Interviewer: The target is a DUF3081 family protein from Vibrio, or possibly one domain of it.

Its sequence is: MSYKIDPNDIQHTYDLVMSRGIPTEHGRVLDGVEARVDCGDYEVYLRGYGAQVKMRGHNSYHVDYAEQALRDDFLRRVAAMAK

The starting antibody Fv, with VH and VL each numbered sequentially, is: VH: QVQLVQSGAEVKKPGSSVKVSCKASGGTLSYYPISWVRQAPGQGLEWMGWIYPGSGTTNYAQKFQGRVIITADESSNTAYMELNSLKSEDTAVYYCAKGIVIVIRTKPYYGVSFIDIWGQGTMVTVSS VL: DIVLTQTPLSLPVSLGDQASISCRSSQSFVDDNGYTVLHWYLQKPGQSPKLLIYKISNRASGVPDRFSGSGSGTDFTLKISRVEAEDLGVYFCSQIDETGPWTFGAGTKLELK

Folding the sequences together gives this model.
């Protein structure tokens, strides 16, 4: 069963990492989750732990990952950081 | 706009220790990996180690393992390099340098992408 | 460990000449983000090194466009289209293994004939 993330958590974690993370070449990172500013046509870009998520609007997001377990672990981390 | 200002030149006797400071201005030192590099007179550059932001984890070049201690003090925005058991071969200019973090995609720890800002250098002379 | 071999070690020039400096890496390396991590530094006489070119071909802030970097795989080149007096000094290529050592070439001294 694939983990379903609340799109609001994606946005909240992005904002948290951009405000409290340390600088990287392409954005900021907090607890291994990188918020990137090279978003292209997306508004939110998070990556780490072998996965990434890009989101436009509140209900249109795309996740790239090497394996299902990595996808779900990453999205759970993103959701947990949003709390 | 980050600037790194190092402590002044030192003359040391063999067997003693030296502690060089590297103070950051125009930015927060604890955001960046801080590296230490030395250059003996007329020689190339030799990496000694770095300290990572946040955790304060260090990575030392094998040659200096056991003799070098790299630390950082967030409250004073200053990094330090201490080199123990000095020998005449340790006569060199010592540089601190600031890098930028790179996320290692599959790991919980950070790497260093490249180094962009160097301190002015600190001459350490070891002579009897 | 990666070894960086620079040629030549000394490069005598006249002002206005084109200069070309080579750096060869003992192995190809691309970082976790897919970027090649070969950089160039200039150390002018009596000064600390300064970043010149990062990631093969990107000029650092304030670096004139007469400097260009190129290369791929294990072979990299720094070119100066017209040497000026302020360009004299020692050029180092450099590579960082993401988690490991920071490696430097031996340097190329750009000096007047």
């Amino acid at each position: 069963m694939s983990y379903k993330i609340d799109p609001n958590d994606i946005q909240h974690t992005y904002d948290l990492v951009m405000s409290r993370g340390i600088p990287t070449e392409h954005g900021r990172v907090l607890d291994g989750v990188e918020a990137r500013v090279d978003c292209g046509d997306y508004e939110v870009y998070l990556r780490g732990y072998g996965a990434q998520v890009k989101m436009r609007g509140h209900n249109s997001y795309h996740v790239d990952y090497a394996e299902q377990a990595l996808r779900d672990d990453f999205l759970r981390r993103v959701a947990a950081m949003a709390k | 706009q980050v600037q790194l200002v190092q402590s002044g030149a030192e003359v040391k006797k063999p067997g003693s220790s030296v502690k060089v400071s590297c103070k950051a201005s125009g930015g927060t030192l604890s955001y960046y990996p801080i590296s230490w590099v030395r250059q003996a007179p007329g020689q190339g550059l030799e990496w000694m180690g770095w300290i990572y932001p946040g955790s304060g984890t260090t990575n030392y070049a094998q040659k200096f393992q056991g003799r070098v201690i790299i630390t950082a003090d967030e409250s004073s925005n200053t990094a330090y390099m201490e080199l123990n058991s000095l020998k005449s071969e340790d006569t060199a200019v010592y540089y601190c340098a600031k890098g930028i973090v790179i996320v290692i995609r599959t790991k919980p720890y950070y790497g260093v992408s490249f180094i962009d800002i160097w301190g002015q250098g600190t001459m350490v002379t070891v002579s009897s | 460990d990666i070894v960086l071999t620079q040629t030549p070690l000394s490069l005598p020039v006249s002002l206005g000449d084109q200069a070309s400096i080579s750096c060869r890496s003992s192995q190809s390396f691309v970082d976790d983000n897919g970027y090649t991590v070969l950089h160039w530094y200039l150390q002018k006489p009596g000064q600390s090194p300064k970043l010149l070119i990062y990631k093969i071909s990107n000029r650092a802030s304030g670096v004139p466009d007469r400097f260009s970097g190129s290369g791929s795989g294990t072979d990299f080149t720094l070119k100066i289209s017209r040497v000026e007096a302020e360009d004299l000094g020692v050029y180092f290529c450099s590579q960082i293994d993401e988690t490991g050592p920071w490696t430097f070439g031996a340097g190329t001294k750009l000096e007047l004939k």

Designer: All structures and binding outcomes here come from computed models of the complex, not from measurements.

Interviewer: The first replacement is VH Y110->H, in CDR-H3, where the tyrosine rests against the target's I22 and V29. How does it fare?

Designer: It scores far below the starting design, which remains the running best, and it has no reliable binding pose. Histidine is smaller and more polar, so it probably cannot reproduce the tyrosine's fit against those two hydrophobic side chains.

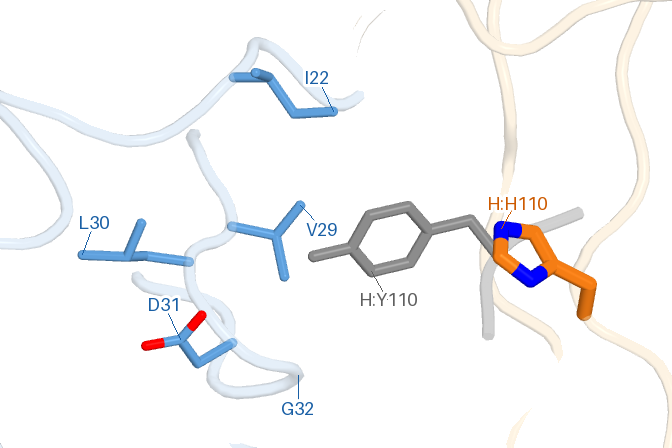
VH Y110->H is overlaid on the earlier pose near target I22, V29, L30, D31 and G32, with the old side chain gray, the new one orange and target residues blue. Here and below, any dashes link polar atoms that lie close in one sampled model; only those that persist from model to model count as bonds in the text.

Interviewer: In CDR-L1, VL N33 forms a hydrogen bond with the target's R47. What does N33->D do?

Designer: The variant is predicted to bind far worse, and its position on the target becomes uncertain. An aspartate beside an arginine looks like a ready salt bridge, so the known contact does not explain this. The added charge may be unwelcome on a target surface that also carries several acidic residues.

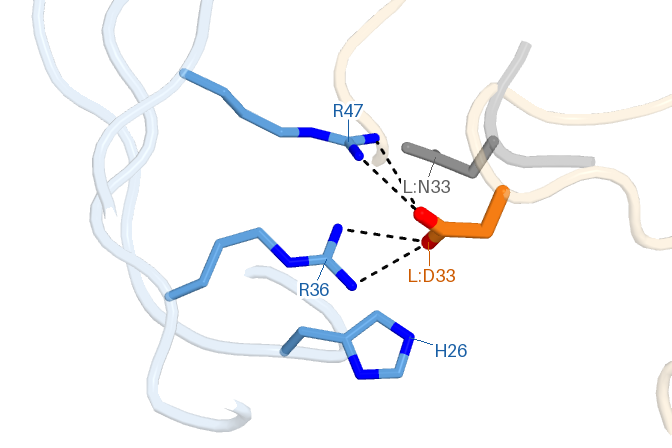
VL N33->D is shown with target H26, R36 and R47.

Interviewer: What about VH I100->H? That CDR-H3 isoleucine sits against the target's T24.

Designer: This scores far below the running best, with no dependable placement. A branched aliphatic side chain can nestle against threonine, and a flat, polar ring may be a poor substitute. We keep I100.

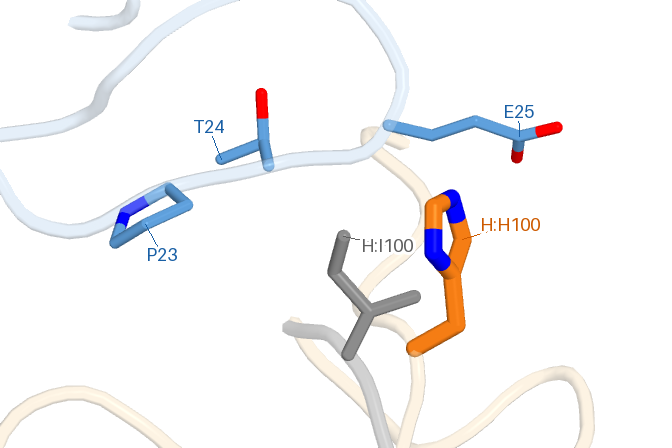
VH I100->H is superimposed on the earlier pose beside target P23, T24 and E25.

Interviewer: Suppose the tyrosine on the target's I22 and V29 changes differently, with VH Y110->F?

Designer: Predicted binding is far worse, and the model cannot settle on a pose. Phenylalanine keeps the ring and lacks only the hydroxyl, which suggests that the hydroxyl matters. The starting contacts show no hydrogen-bond partner for it, so its role is unclear at this point.

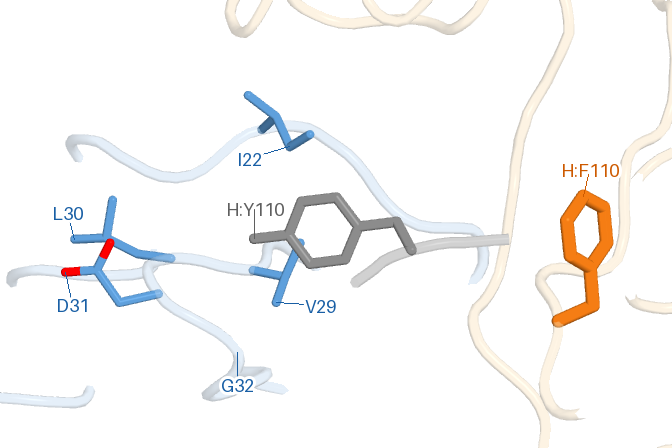
VH Y110->F is placed on the earlier pose among target I22, V29, L30, D31 and G32.

Interviewer: VH R105, in CDR-H3, makes backbone-to-backbone hydrogen bonds with the target's Y49 and G50. How does R105->L compare?

Designer: It scores above the starting design and becomes the running best. The leucine keeps the backbone bond to G50 and lies against the target's R47, G48 and G50. The backbone of VH V103 also gains a hydrogen bond to R47. Backbone pairing does not require arginine, and leucine seems the right size for the surface those glycines leave open. Removing a positive charge near R47 may help too.

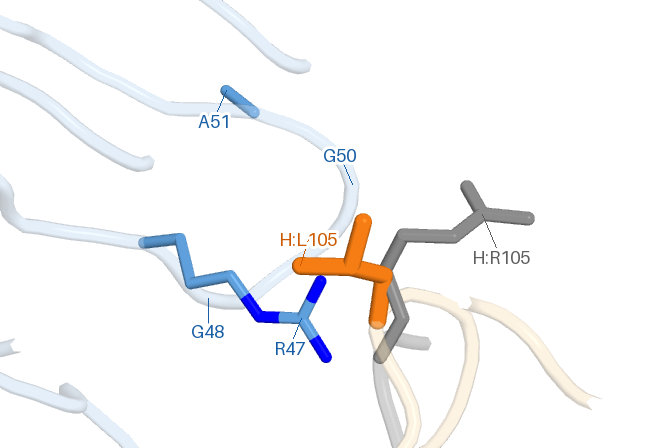
VH R105->L appears with target R47, G48, G50 and A51.

Interviewer: With L105 in place, take VH V101->K together with VH F114->S, both in CDR-H3. The valine only grazes the target's I22, P23, T24, E25 and V29, and the phenylalanine just brushes E25.

Designer: The pair is predicted to bind far worse and yields no trustworthy pose, so neither is kept. Lysine brings a charge close to hydrophobic target residues, while serine removes a ring that may support the loop. Either could be responsible, and this variant cannot separate them.

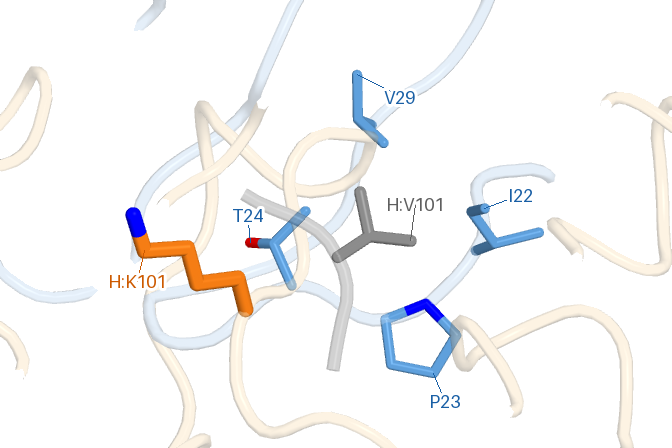
VH V101->K is overlaid on the earlier pose near target I22, P23, T24 and V29.

Interviewer: In the running best, VH Y110 leans on the target's V29. What happens with Y110->W?

Designer: That scores below the running best. The tryptophan makes no consistent contact with the target. VH V101 now meets the target's T24 and VH P108 meets Y49, but VH V103 loses its backbone bond to R47. The larger ring appears to rearrange the loop. Taken with histidine and phenylalanine, this suggests the site needs tyrosine's particular shape and hydroxyl.

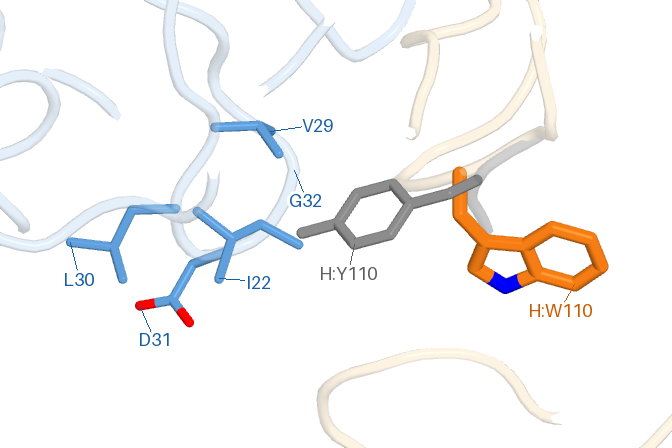
VH Y110->W is drawn with target I22, V29, L30, D31 and G32.

Interviewer: Over in CDR-H1, VH Y32 lies against the target's P23. And if we take Y32->G?

Designer: The score falls far below the running best, and no convincing pose emerges. Aromatic rings often stack well on proline. Glycine removes that surface and makes the backbone more flexible, and both effects may contribute.

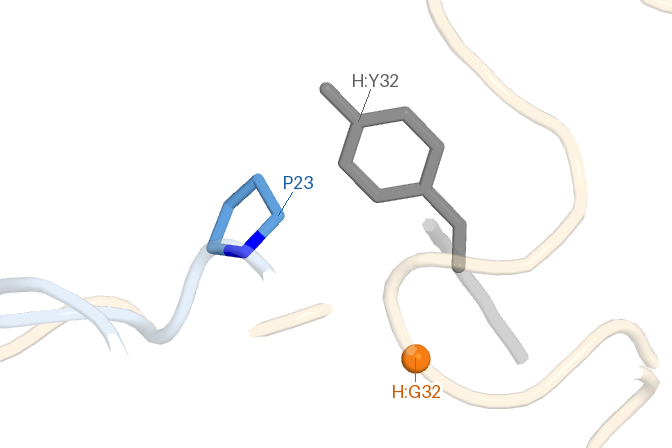
VH Y32->G is superimposed on the earlier pose beside target P23.

Interviewer: Consider VH F114->N with VL K55->Q. The phenylalanine has only a glancing contact with the target's E25, while the lysine, in CDR-L2, forms a salt bridge with it.

Designer: Together they are predicted to bind far worse, leaving the placement uncertain. Neutral glutamine cannot preserve the salt bridge, which is a plausible cause. However, both variants that replace F114 fare badly, so losing that ring could matter as well. Both original residues stay.

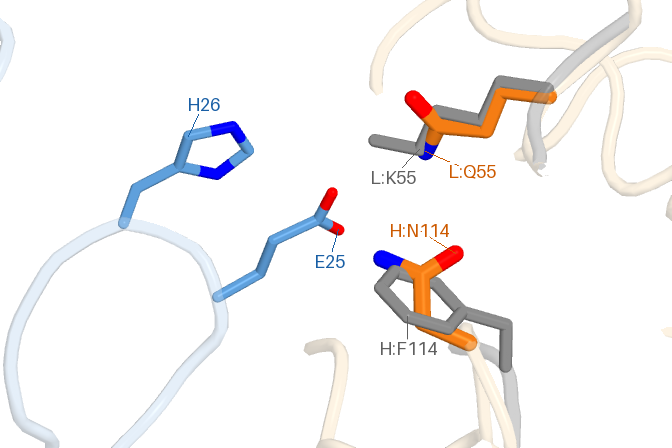
VL K55->Q and VH F114->N are placed on the earlier pose with target E25 and H26.

Interviewer: VH S113, in CDR-H3, hydrogen-bonds to that same target residue, E25. What is the prediction for S113->F?

Designer: It scores far below the running best, without a reliable pose. Phenylalanine cannot offer a side-chain hydrogen bond, and it puts a bulky nonpolar ring next to a carboxylate. Crowding may matter as much as the missing bond.

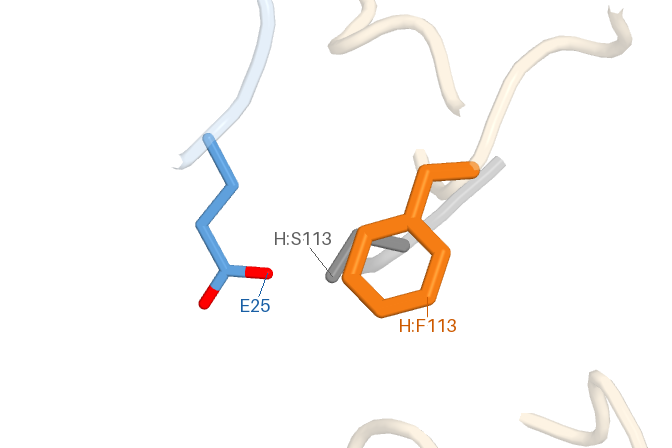
VH S113->F is shown next to target E25.

Interviewer: Now combine VH Y31->N and VH V103->L. The CDR-H1 tyrosine touches the target's I22 and P23. The CDR-H3 valine touches V29 and E34, and its backbone bonds to R47.

Designer: This variant is predicted to bind better, and both replacements join the running best. VH N31 retains the contact with P23 but not with I22. VH L103 fits against the target's G32, E34 and R47, without the valine's V29 contact or backbone bond. VH S113 also loses its hydrogen bond to E25, so that bond appears dispensable here. Leucine's longer reach may suit the nonpolar stretches of the E34 and R47 side chains, but neither replacement can be credited alone.

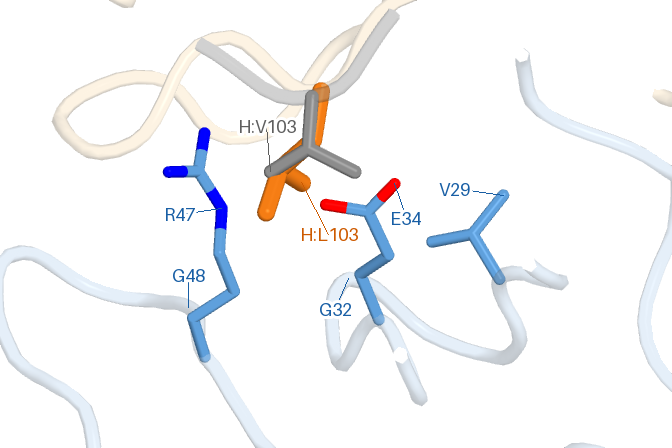
VH V103->L is drawn among target V29, G32, E34, R47 and G48.

Interviewer: From there, what does VH L103->G do, given that the leucine contacts the target's G32, E34 and R47?

Designer: It lands far below the running best in score, and the pose is no longer well defined. Valine and leucine both support a modelled complex, so this position probably needs a side chain to fill the space. Glycine may also loosen CDR-H3.

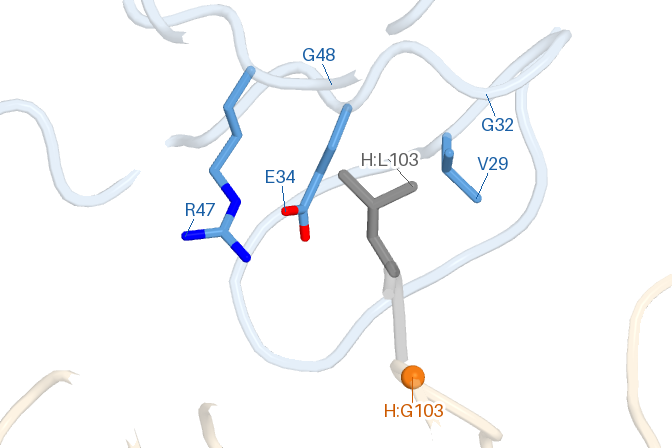
VH L103->G is overlaid on the earlier pose near target V29, G32, E34, R47 and G48.

Interviewer: How about VH S30->L with VH L103->K? The CDR-H1 serine hardly reaches the target's I22, and the leucine sits on G32, E34 and R47.

Designer: Far worse binding is predicted, with no dependable pose, so we keep S30 and L103. Lysine might pair with E34, but it would also bring a positive charge beside R47 and give up leucine's branched shape. That is a possible explanation, though the added bulk at VH position 30 could also be at fault.

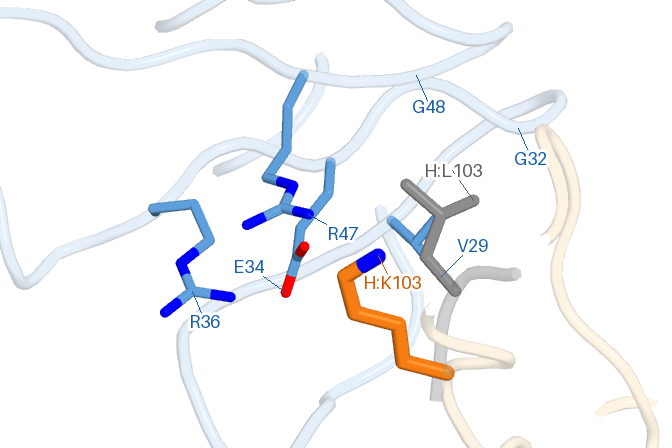
VH L103->K appears with target V29, G32, E34, R36, R47 and G48.

Interviewer: VL W102, in CDR-L3, has no persistent contact with the target. What comes of W102->F?

Designer: The variant scores above the running best and takes its place. The phenylalanine has no persistent target contact either, so direct contacts do not explain the gain. This part of CDR-L3 commonly lies against VH, and a smaller ring might let the binding loops settle differently, but that is conjecture.

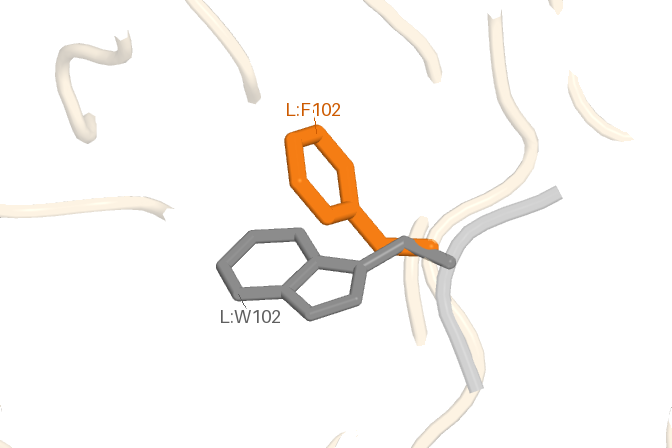
VL W102->F is shown with no target residue near enough to be drawn.

Interviewer: VH L105 lies against the target's R47, G48 and G50, with backbone bonds to Y49 and G50 in the running best. What about L105->F?

Designer: It is predicted to bind far worse, so leucine stays. The phenylalanine keeps both backbone bonds and still touches R47 and G50, but it exchanges G48 for A51. Elsewhere, VH I100 gains a contact with the target's E25, and VH Y110 loses its packing against G32. The rigid ring may shift the loop away from its preferred fit, although these modest changes do not fully account for so large a drop.

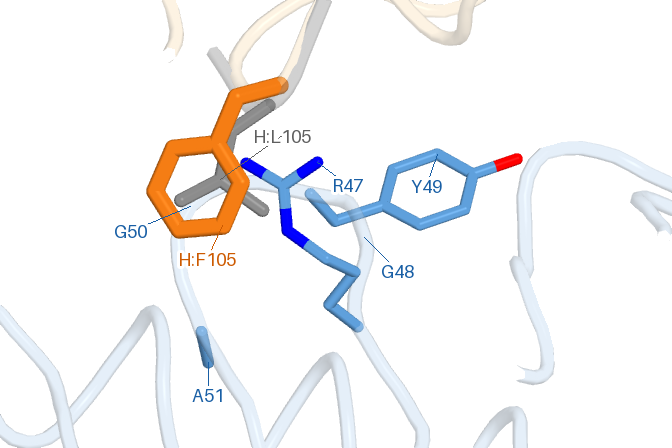
VH L105->F is drawn with target R47, G48, Y49, G50 and A51.

Interviewer: Which design comes out best overall?

Designer: The one carrying VH Y31->N, VH V103->L, VH R105->L and VL W102->F. It scores far above the start, and its interface is predicted with confidence.

Its sequences are: VH: QVQLVQSGAEVKKPGSSVKVSCKASGGTLSNYPISWVRQAPGQGLEWMGWIYPGSGTTNYAQKFQGRVIITADESSNTAYMELNSLKSEDTAVYYCAKGIVILILTKPYYGVSFIDIWGQGTMVTVSS VL: DIVLTQTPLSLPVSLGDQASISCRSSQSFVDDNGYTVLHWYLQKPGQSPKLLIYKISNRASGVPDRFSGSGSGTDFTLKISRVEAEDLGVYFCSQIDETGPFTFGAGTKLELK

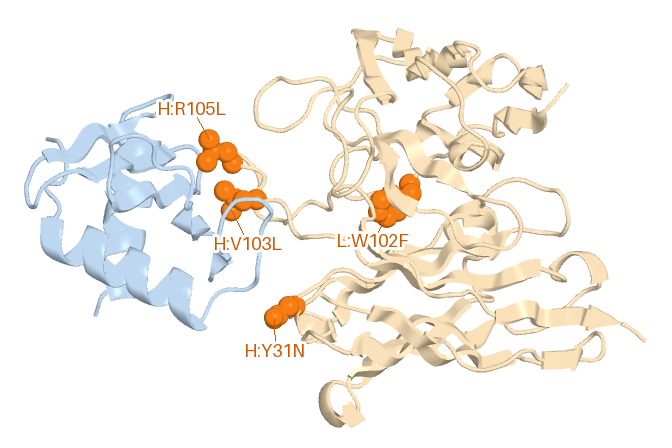
The whole final complex is shown with the target pale blue, the binder pale orange and the side chains that differ from the start as orange spheres.

Interviewer: What does this target want from a binder?

Designer: The predictions favor a CDR-H3 that combines close packing with backbone pairing. Leucine suits VH 103, against the target's G32, E34 and R47. It also suits VH 105, against R47, G48 and G50, where the backbone bonds to Y49 and G50. VH 110 favors tyrosine, which in the final model rests on the target's V29 and G32 and hydrogen-bonds to the backbone of G32.

Along the target's loop from I22 to T24, the models favor mostly nonpolar partners: VH P53 and V101 on I22, VH Y32 on P23, and VH I100 on T24. The smaller, polar VH N31 is also accommodated beside P23. The light chain supplies two polar contacts, with neutral VL N33 bonding to the target's R47 and positive VL K55 pairing with E25. Away from the target, VL 102 favors phenylalanine over tryptophan.

The predictions argue against glycine at VH 32 or 103, histidine at VH 100, phenylalanine at VH 105 or 113, aspartate at VL 33, and other aromatic rings at VH 110. Lysine at VH 101 or 103, leucine at VH 30, and the loss of VH F114 or VL K55 also call for caution, though those replacements appear only in pairs.